Researcher: The target is an OsmC family peroxiredoxin from Chloroflexota: MDKVQVVLDNNYRTTISARHHLFHSDSPNEGGGDTASTPEEVLLGALGSCMAMTAKMYANRKGWALERVEVTLSLQRFNGKEYANYSGDAPFVHEITENIQFFGDLDAEQLARLKEISHKCPVRRVLANPVFFVEPVLEG

The starting nanobody, numbered sequentially along its chain, is: QVQLQESGGGLVQAGGSLRLSCAASGSDFYFLLMGWYRQAPGKQREFVAISDDDRTDYAGSVKGRFTISRDNAKNTVYLQMNSLEPEDTAVYYCNVGNIYGDYWGQGTQVTVSA

Modelled complex:
């Protein structure tokens, strides 16, 4: 996987380079210009895009008439001690609410299957499993 | 640089069995989707079987006769073909992938004689 570069100059607006593609992220009202999606909005966009692409790939391989996918996502933080399904000791946990709709000439079984497969996308696997953060060793 | 190596094709009499295998090398990526497709002379490539790791699905014409399986440790997908019919004659292609890449094998000929 090629590197992603992020540059921040004066304000909170960042320029993000990924291969030959360029996009931005910014902070809303209080500190930024609201000129682009926030970092958390970009994160949800990456997840939603991955879910939609995974469903489309499966549909293509099955020859199913999937014409459109719409994904709506939100992120909410909870106190870890108050989150019913959490038995760890982190002070906060995050809940992502996912709504996905499929459009096309599809029956109920196909729709249920596409929803199930969308939950197996690689971005979701990264978020749902342990992630390790390392700093590179500087070399001459 | 993912490379797919198919094997197990050949000539078999109607009612016989064959087992195809397809090993993916050159990457340690997890492939969510592994599947088999076929193309008979003069026809379009058609879906045969697919595995998304937890579940399998089959074309109606092969259900009950063909079984797909996979070995994630070896990045290998298999197709057990039983009760073969002359209509199963085709070049069989394996396919593996995820949103980062879609990879196809070179194809292996399966010929079922009456």
């Amino acid at each position: 996987m090629d590197k992603v570069q992020v540059v921040l100059d004066n304000n909170y607006r960042t320029t993000i380079s990924a291969r030959h593609h360029l996009f931005h992220s910014d902070s809303p009202n209080e500190g930024g210009g609201d000129t682009a999606s926030t970092p958390e909005e970009v994160l949800l966009g990456a997840l939603g895009s991955c879910m939609a692409m995974t469903a489309k790939m499966y549909a293509n391989r099955k020859g199913w008439a999937l014409e459109r996918v719409e994904v709506t996502l939100s992120l909410q933080r909870f106190n870890g001690k108050e989150y019913a399904n959490y038995s760890g000791d982190a002070p906060f946990v995050h809940e992502i609410t996912e709504n996905i709709q499929f459009f096309g000439d599809l029956d109920a079984e196909q729709l249920a299957r596409l929803k199930e497969i969308s939950h197996k996308c690689p971005v979701r696997r990264v978020l749902a499993n342990p992630v390790f953060f390392v700093e590179p060793v500087l070399e001459g | 640089q993912v490379q797919l190596q198919e094997s197990g094709g050949g000539l078999v009499q109607a009612g016989g069995s064959l087992r195809l295998s397809c090993a993916a090398s050159g990457s340690d990526f997890y492939f969510l989707l592994m599947g088999w497709y076929r193309q008979a002379p003069g026809k379009q490539r058609e879906f045969v079987a697919i595995s998304d790791d937890d579940r399998t699905d089959y074309a109606g014409s092969v259900k009950g006769r063909f079984t797909i399986s996979r070995d994630n440790a070896k990045n290998t997908v298999y197709l057990q073909m039983n009760s073969l019919e002359p209509e199963d004659t085709a070049v069989y292609y394996c396919n593996v992938g995820n949103i980062y890449g879609d990879y196809w094998g070179q194809g292996t000929q399966v010929t079922v004689s009456a």

Modeller: All structures and binding changes here are computed predictions, not laboratory measurements.

Researcher: Are the binder substitutions L33T and G97N likely to harm binding?

Modeller: No, together they are likely neutral. In CDR1, L33 rests against the target's M57, Y58 and R61, whereas threonine only grazes R61. In CDR3, N97 leans on R61 more than glycine does. The pose shifts, so gains may offset losses. The starting design remains our template, the best so far.

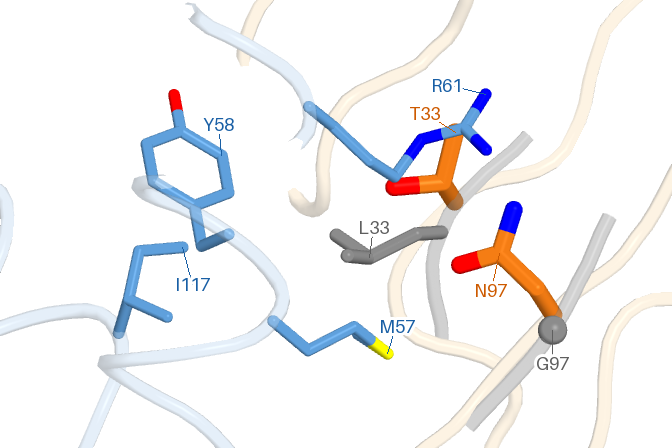
L33T and G97N near M57, Y58, R61 and I117, with old side chains gray, new ones orange and target residues blue. Here and below, any dashes link polar atoms that lie close in one sampled model; only those that persist from model to model count as bonds in the text.

Researcher: Do Y30E and D52M make the binder stickier?

Modeller: No, it is predicted to be less sticky. In the template, Y30 lies against the target's R125, and CDR2's D52 forms salt bridges with R113 and K120. Methionine cannot supply that charge, but this candidate has no reliable pose, and either substitution could be responsible.

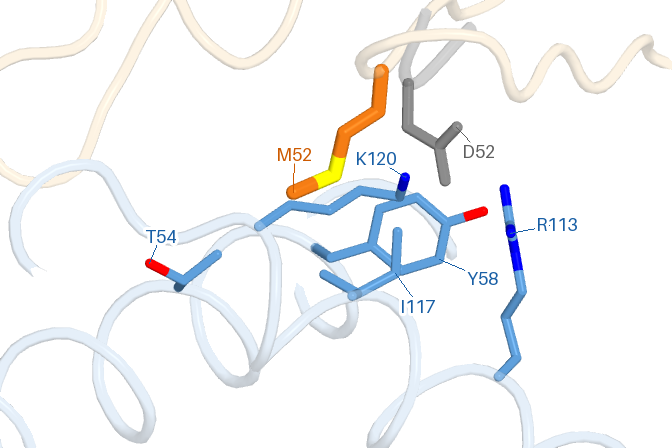
D52M with target residues T54, Y58, R113, I117 and K120.

Researcher: Does the D57E, D102E candidate hold on more tightly?

Modeller: Yes, according to the model, and it becomes the template. Both acids keep their target partners: K62 for position 57 in CDR2, and R61 for position 102 in CDR3. Glutamate's extra length may make these salt bridges easier to form. The binder's D52 also gains a hydrogen bond to the target's Y58, while some framework contacts disappear.

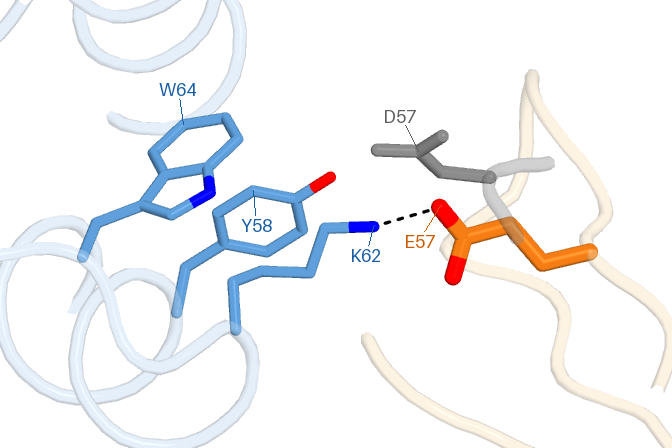
D57E with target residues Y58, K62 and W64.

Researcher: Does I99P strengthen the hold?

Modeller: No, predicted binding gets much weaker, so isoleucine stays. Both side chains at this CDR3 position nestle against the target's M53, T54 and P122. The binder's D52 loses its contacts with the target's Y58, but new salt bridges appear too, so contacts don't readily explain the drop.

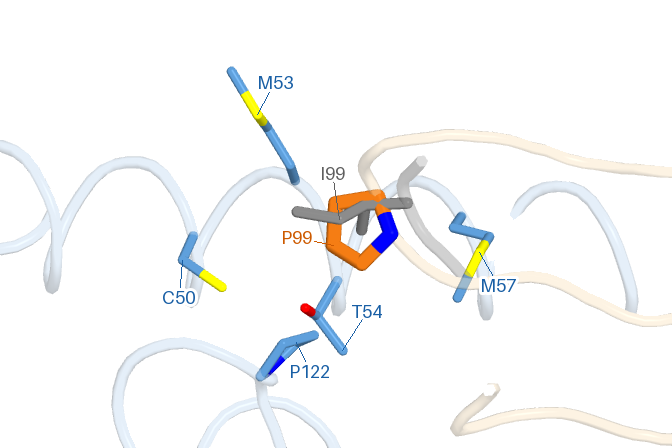
I99P with target residues C50, M53, T54, M57 and P122.

Researcher: Is the N95L candidate a stronger or weaker binder than the template?

Modeller: Neither; it is expected to bind equivalently. N95, at the base of CDR3, hydrogen-bonds to the target's R61, while leucine finds no lasting contact. That bond seems dispensable, and the template is unchanged.

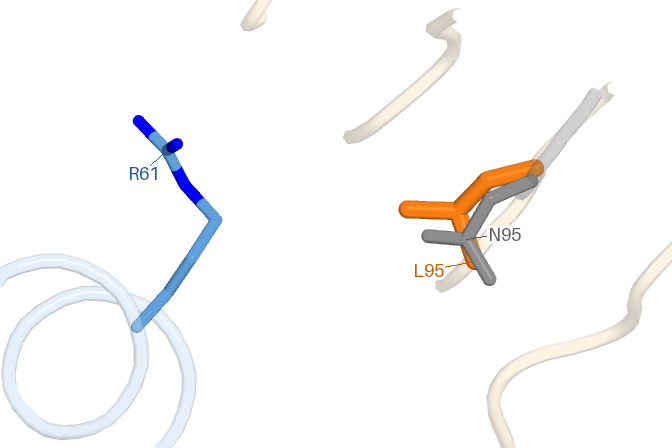
N95L with target residue R61.

Researcher: What happens to affinity with E57D?

Modeller: Computed affinity falls, although either acid pairs with the target's K62. This reversal leaves the binder's E102 in place, so it shows that E57 itself contributes, perhaps through its longer reach. We keep glutamate.

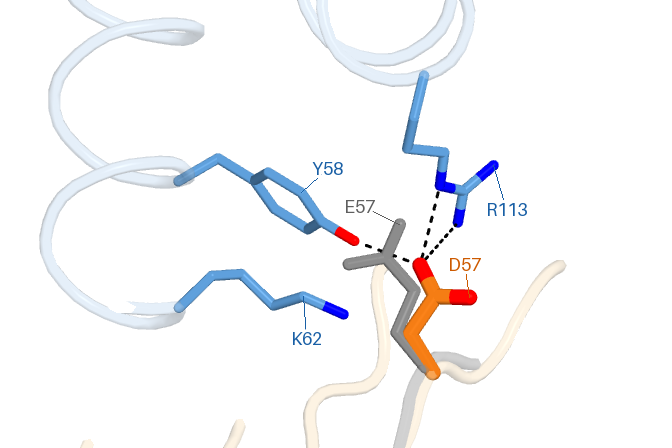
E57D with target residues Y58, K62 and R113, the old binder overlaid on the new pose.

Researcher: Are N95W and I99L likely to be harmful?

Modeller: Yes, likely very harmful. The template's N95 bonds to the target's R61, and I99 meets M53, T54 and P122, but this candidate has no dependable placement. Tryptophan's bulk or leucine's different branching might fit poorly; the pair can't tell us which.

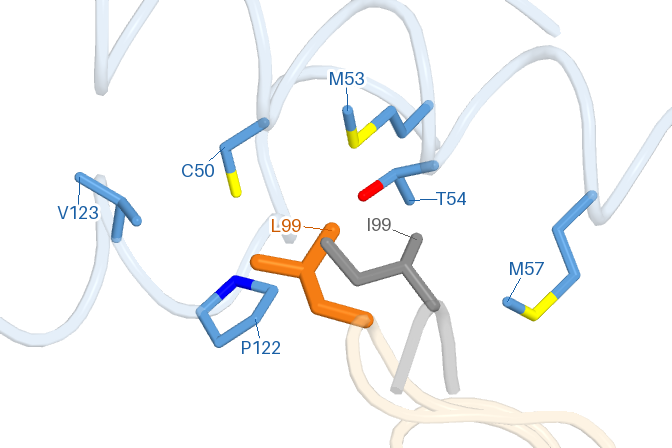
I99L with target residues C50, M53, T54, M57, P122 and V123.

Researcher: Does R55F make it stickier?

Modeller: No, the model makes it less sticky. R55, in CDR2, lies against the target's R113 despite their like charges, and forms a salt bridge with E116. Phenylalanine keeps the R113 contact without the repulsion, but loses the bridge, which apparently matters more.

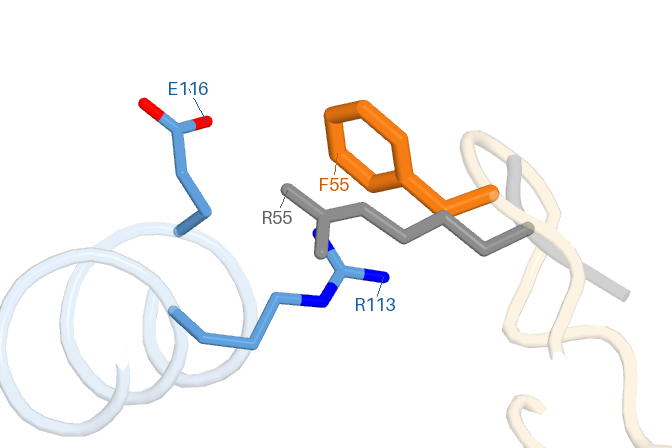
R55F with target residues R113 and E116.

Researcher: Does the L32E candidate grip more tightly?

Modeller: Seemingly not; its predicted grip loosens sharply. L32, in CDR1, sits among the target's M57, I117 and K120. With glutamate, no convincing pose emerges. A charge probably suits this largely greasy patch poorly, even with a lysine nearby.

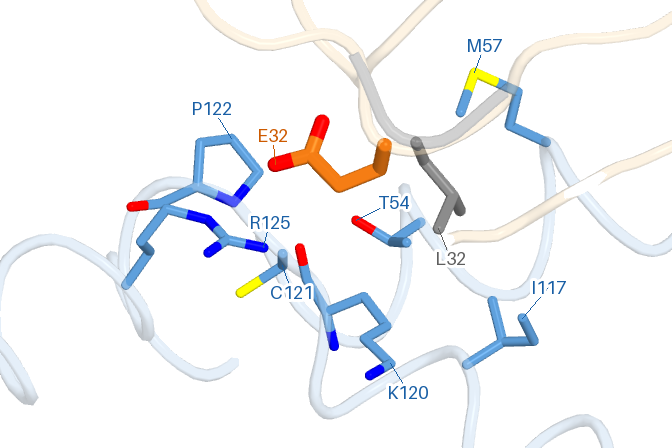
L32E with target residues T54, M57, I117, K120, C121, P122 and R125.

Researcher: Does L32V strengthen binding?

Modeller: No, modelled binding is again much weaker, with the pose uncertain. Valine is hydrophobic but shorter, and branches nearer the backbone. I infer that spanning the target's M57, I117 and K120 takes leucine's shape as well as its greasiness. L32 stays.

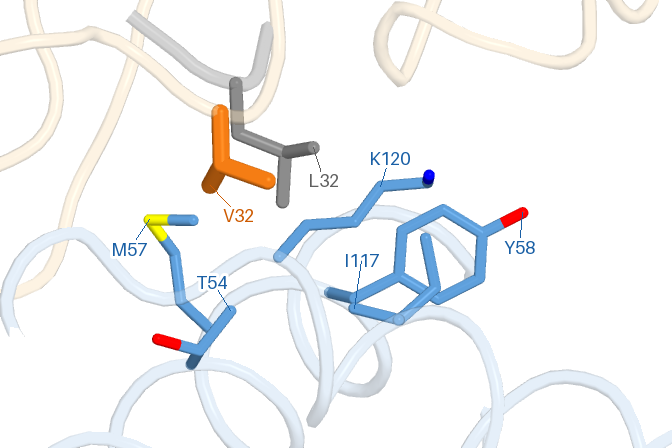
L32V with target residues T54, M57, Y58, I117 and K120.

Researcher: Do D54E and R55D give a stronger binder or a weaker one?

Modeller: A weaker one, in the prediction. CDR2's D54 bridges to the target's R113 and K120, while E54 keeps only K120. D55 pairs with R113, but faces E116 with a like charge where arginine offers an opposite one. Either change could cost, so the template stands.

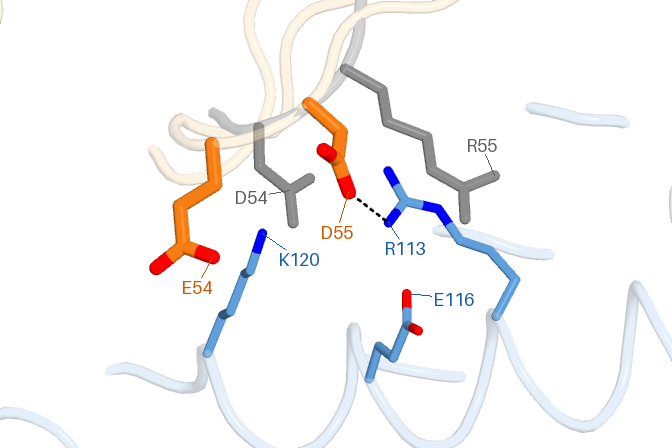
R55D and D54E with target residues R113, E116 and K120.

Researcher: What happens to affinity with G97E and I99P?

Modeller: Predicted affinity rises, and both substitutions enter the template. G97 has no stable target contact, whereas glutamate lies along M57 and forms a salt bridge with R61. P99 retains isoleucine's neighbors, M53, T54 and P122. Since I99P alone fares so badly, E97 appears to turn the result around, though we don't know whether it needs the proline.

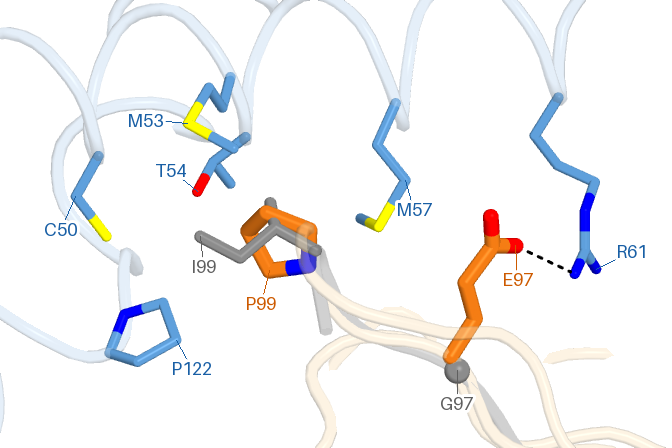
I99P and G97E with target residues C50, M53, T54, M57, R61 and P122.

Researcher: Is Y100P likely to harm binding?

Modeller: Yes, likely severely. CDR3's Y100 rests on the target's P122, while proline makes no consistent contact, and the binder's L32 also loses the target's M57. Removing the aromatic surface, constraining the loop further, or both could explain it. Tyrosine stays.

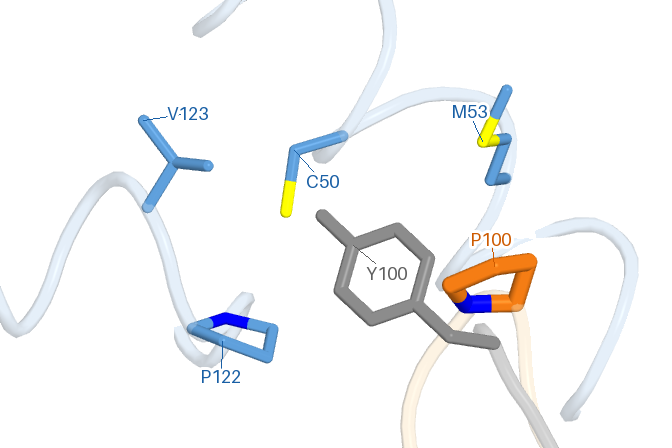
Y100P with target residues C50, M53, P122 and V123.

Researcher: Do D54K and R55Q make the binder stickier?

Modeller: No, it is expected to be less sticky. K54 takes over the salt bridge to the target's E116, and Q55 trades that bridge for a hydrogen bond to R113. But D54's links to R113 and K120 are gone. The template's arrangement of charges seems to suit this patch better.

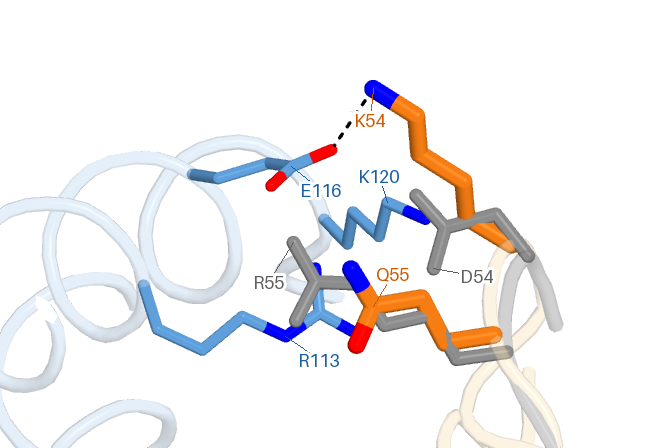
D54K and R55Q with target residues R113, E116 and K120.

Researcher: Does N95L tighten the grip of the current template?

Modeller: Seemingly yes; the computed grip tightens, and L95 is carried forward. Asparagine's hydrogen bond to the target's R61 goes, as before, but now leucine settles against that arginine. Perhaps the binder's E97, new since the earlier attempt along with P99, holds R61 where leucine can reach it.

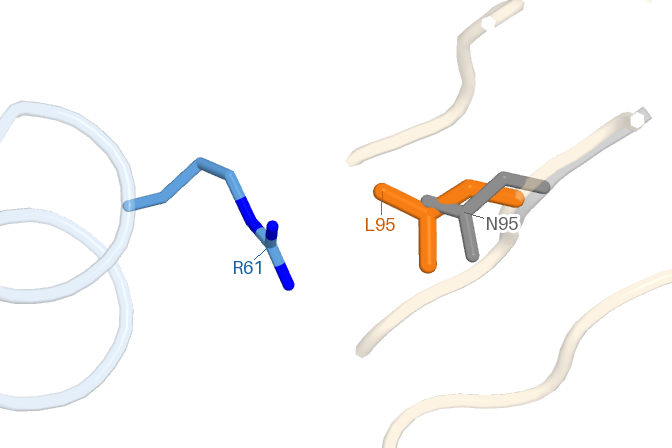
N95L beside the target's R61.

Researcher: Does R55G strengthen the hold?

Modeller: No, predicted binding gets much weaker. Glycine gives up both the contact with the target's R113 and the bridge to E116. The pose shifts, and the binder's L33 leaves the target's M57 and Y58. Added loop flexibility may contribute. We keep arginine.

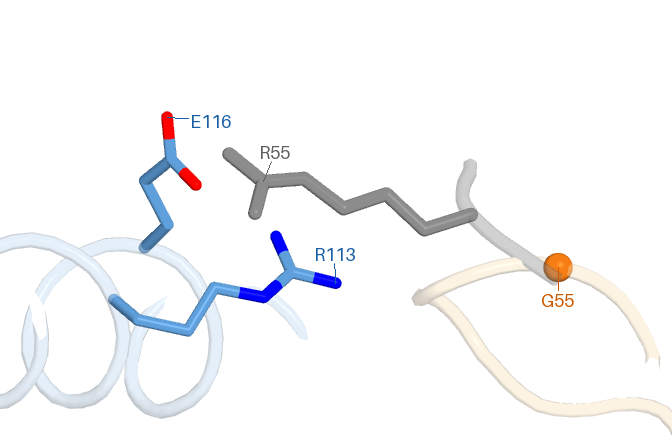
R55G with target residues R113 and E116.

Researcher: Which design is best overall?

Modeller: The template carrying D57E, N95L, G97E, I99P and D102E. It is predicted to bind far better than the start, with a confidently modelled interface.

Its sequence is: QVQLQESGGGLVQAGGSLRLSCAASGSDFYFLLMGWYRQAPGKQREFVAISDDDRTEYAGSVKGRFTISRDNAKNTVYLQMNSLEPEDTAVYYCLVENPYGEYWGQGTQVTVSA

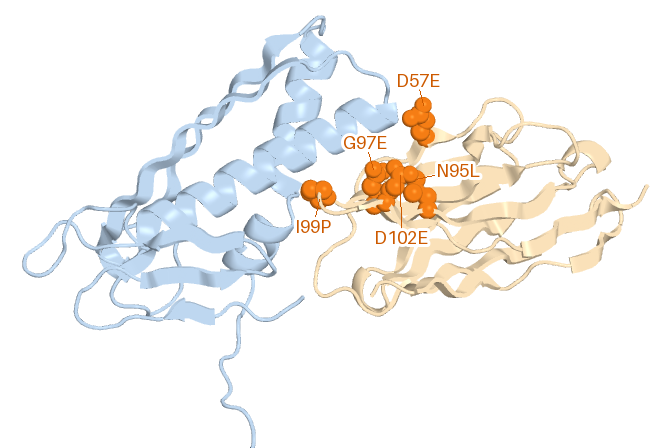
The final complex, with the target pale blue, the binder pale orange and side chains that differ from the start as orange spheres.

Researcher: What does this target want from a binder?

Modeller: The predictions favor hydrophobic contact with its helices, combined with acids facing its basic residues. On the binder, that means leucine at 32 against the target's M57, I117 and K120, and tyrosine at 100 against P122. The target's R61 is best served by glutamates at 97 and 102 with leucine at 95, and K62 by glutamate at 57. In CDR2, the favored arrangement keeps aspartates at 52 and 54 toward the target's R113 and K120, and arginine at 55 toward E116.

The predictions argue against shortening or charging L32, replacing R55, or putting proline at 100. Context matters too: the binder's P99 and L95 appear in improved candidates only alongside E97.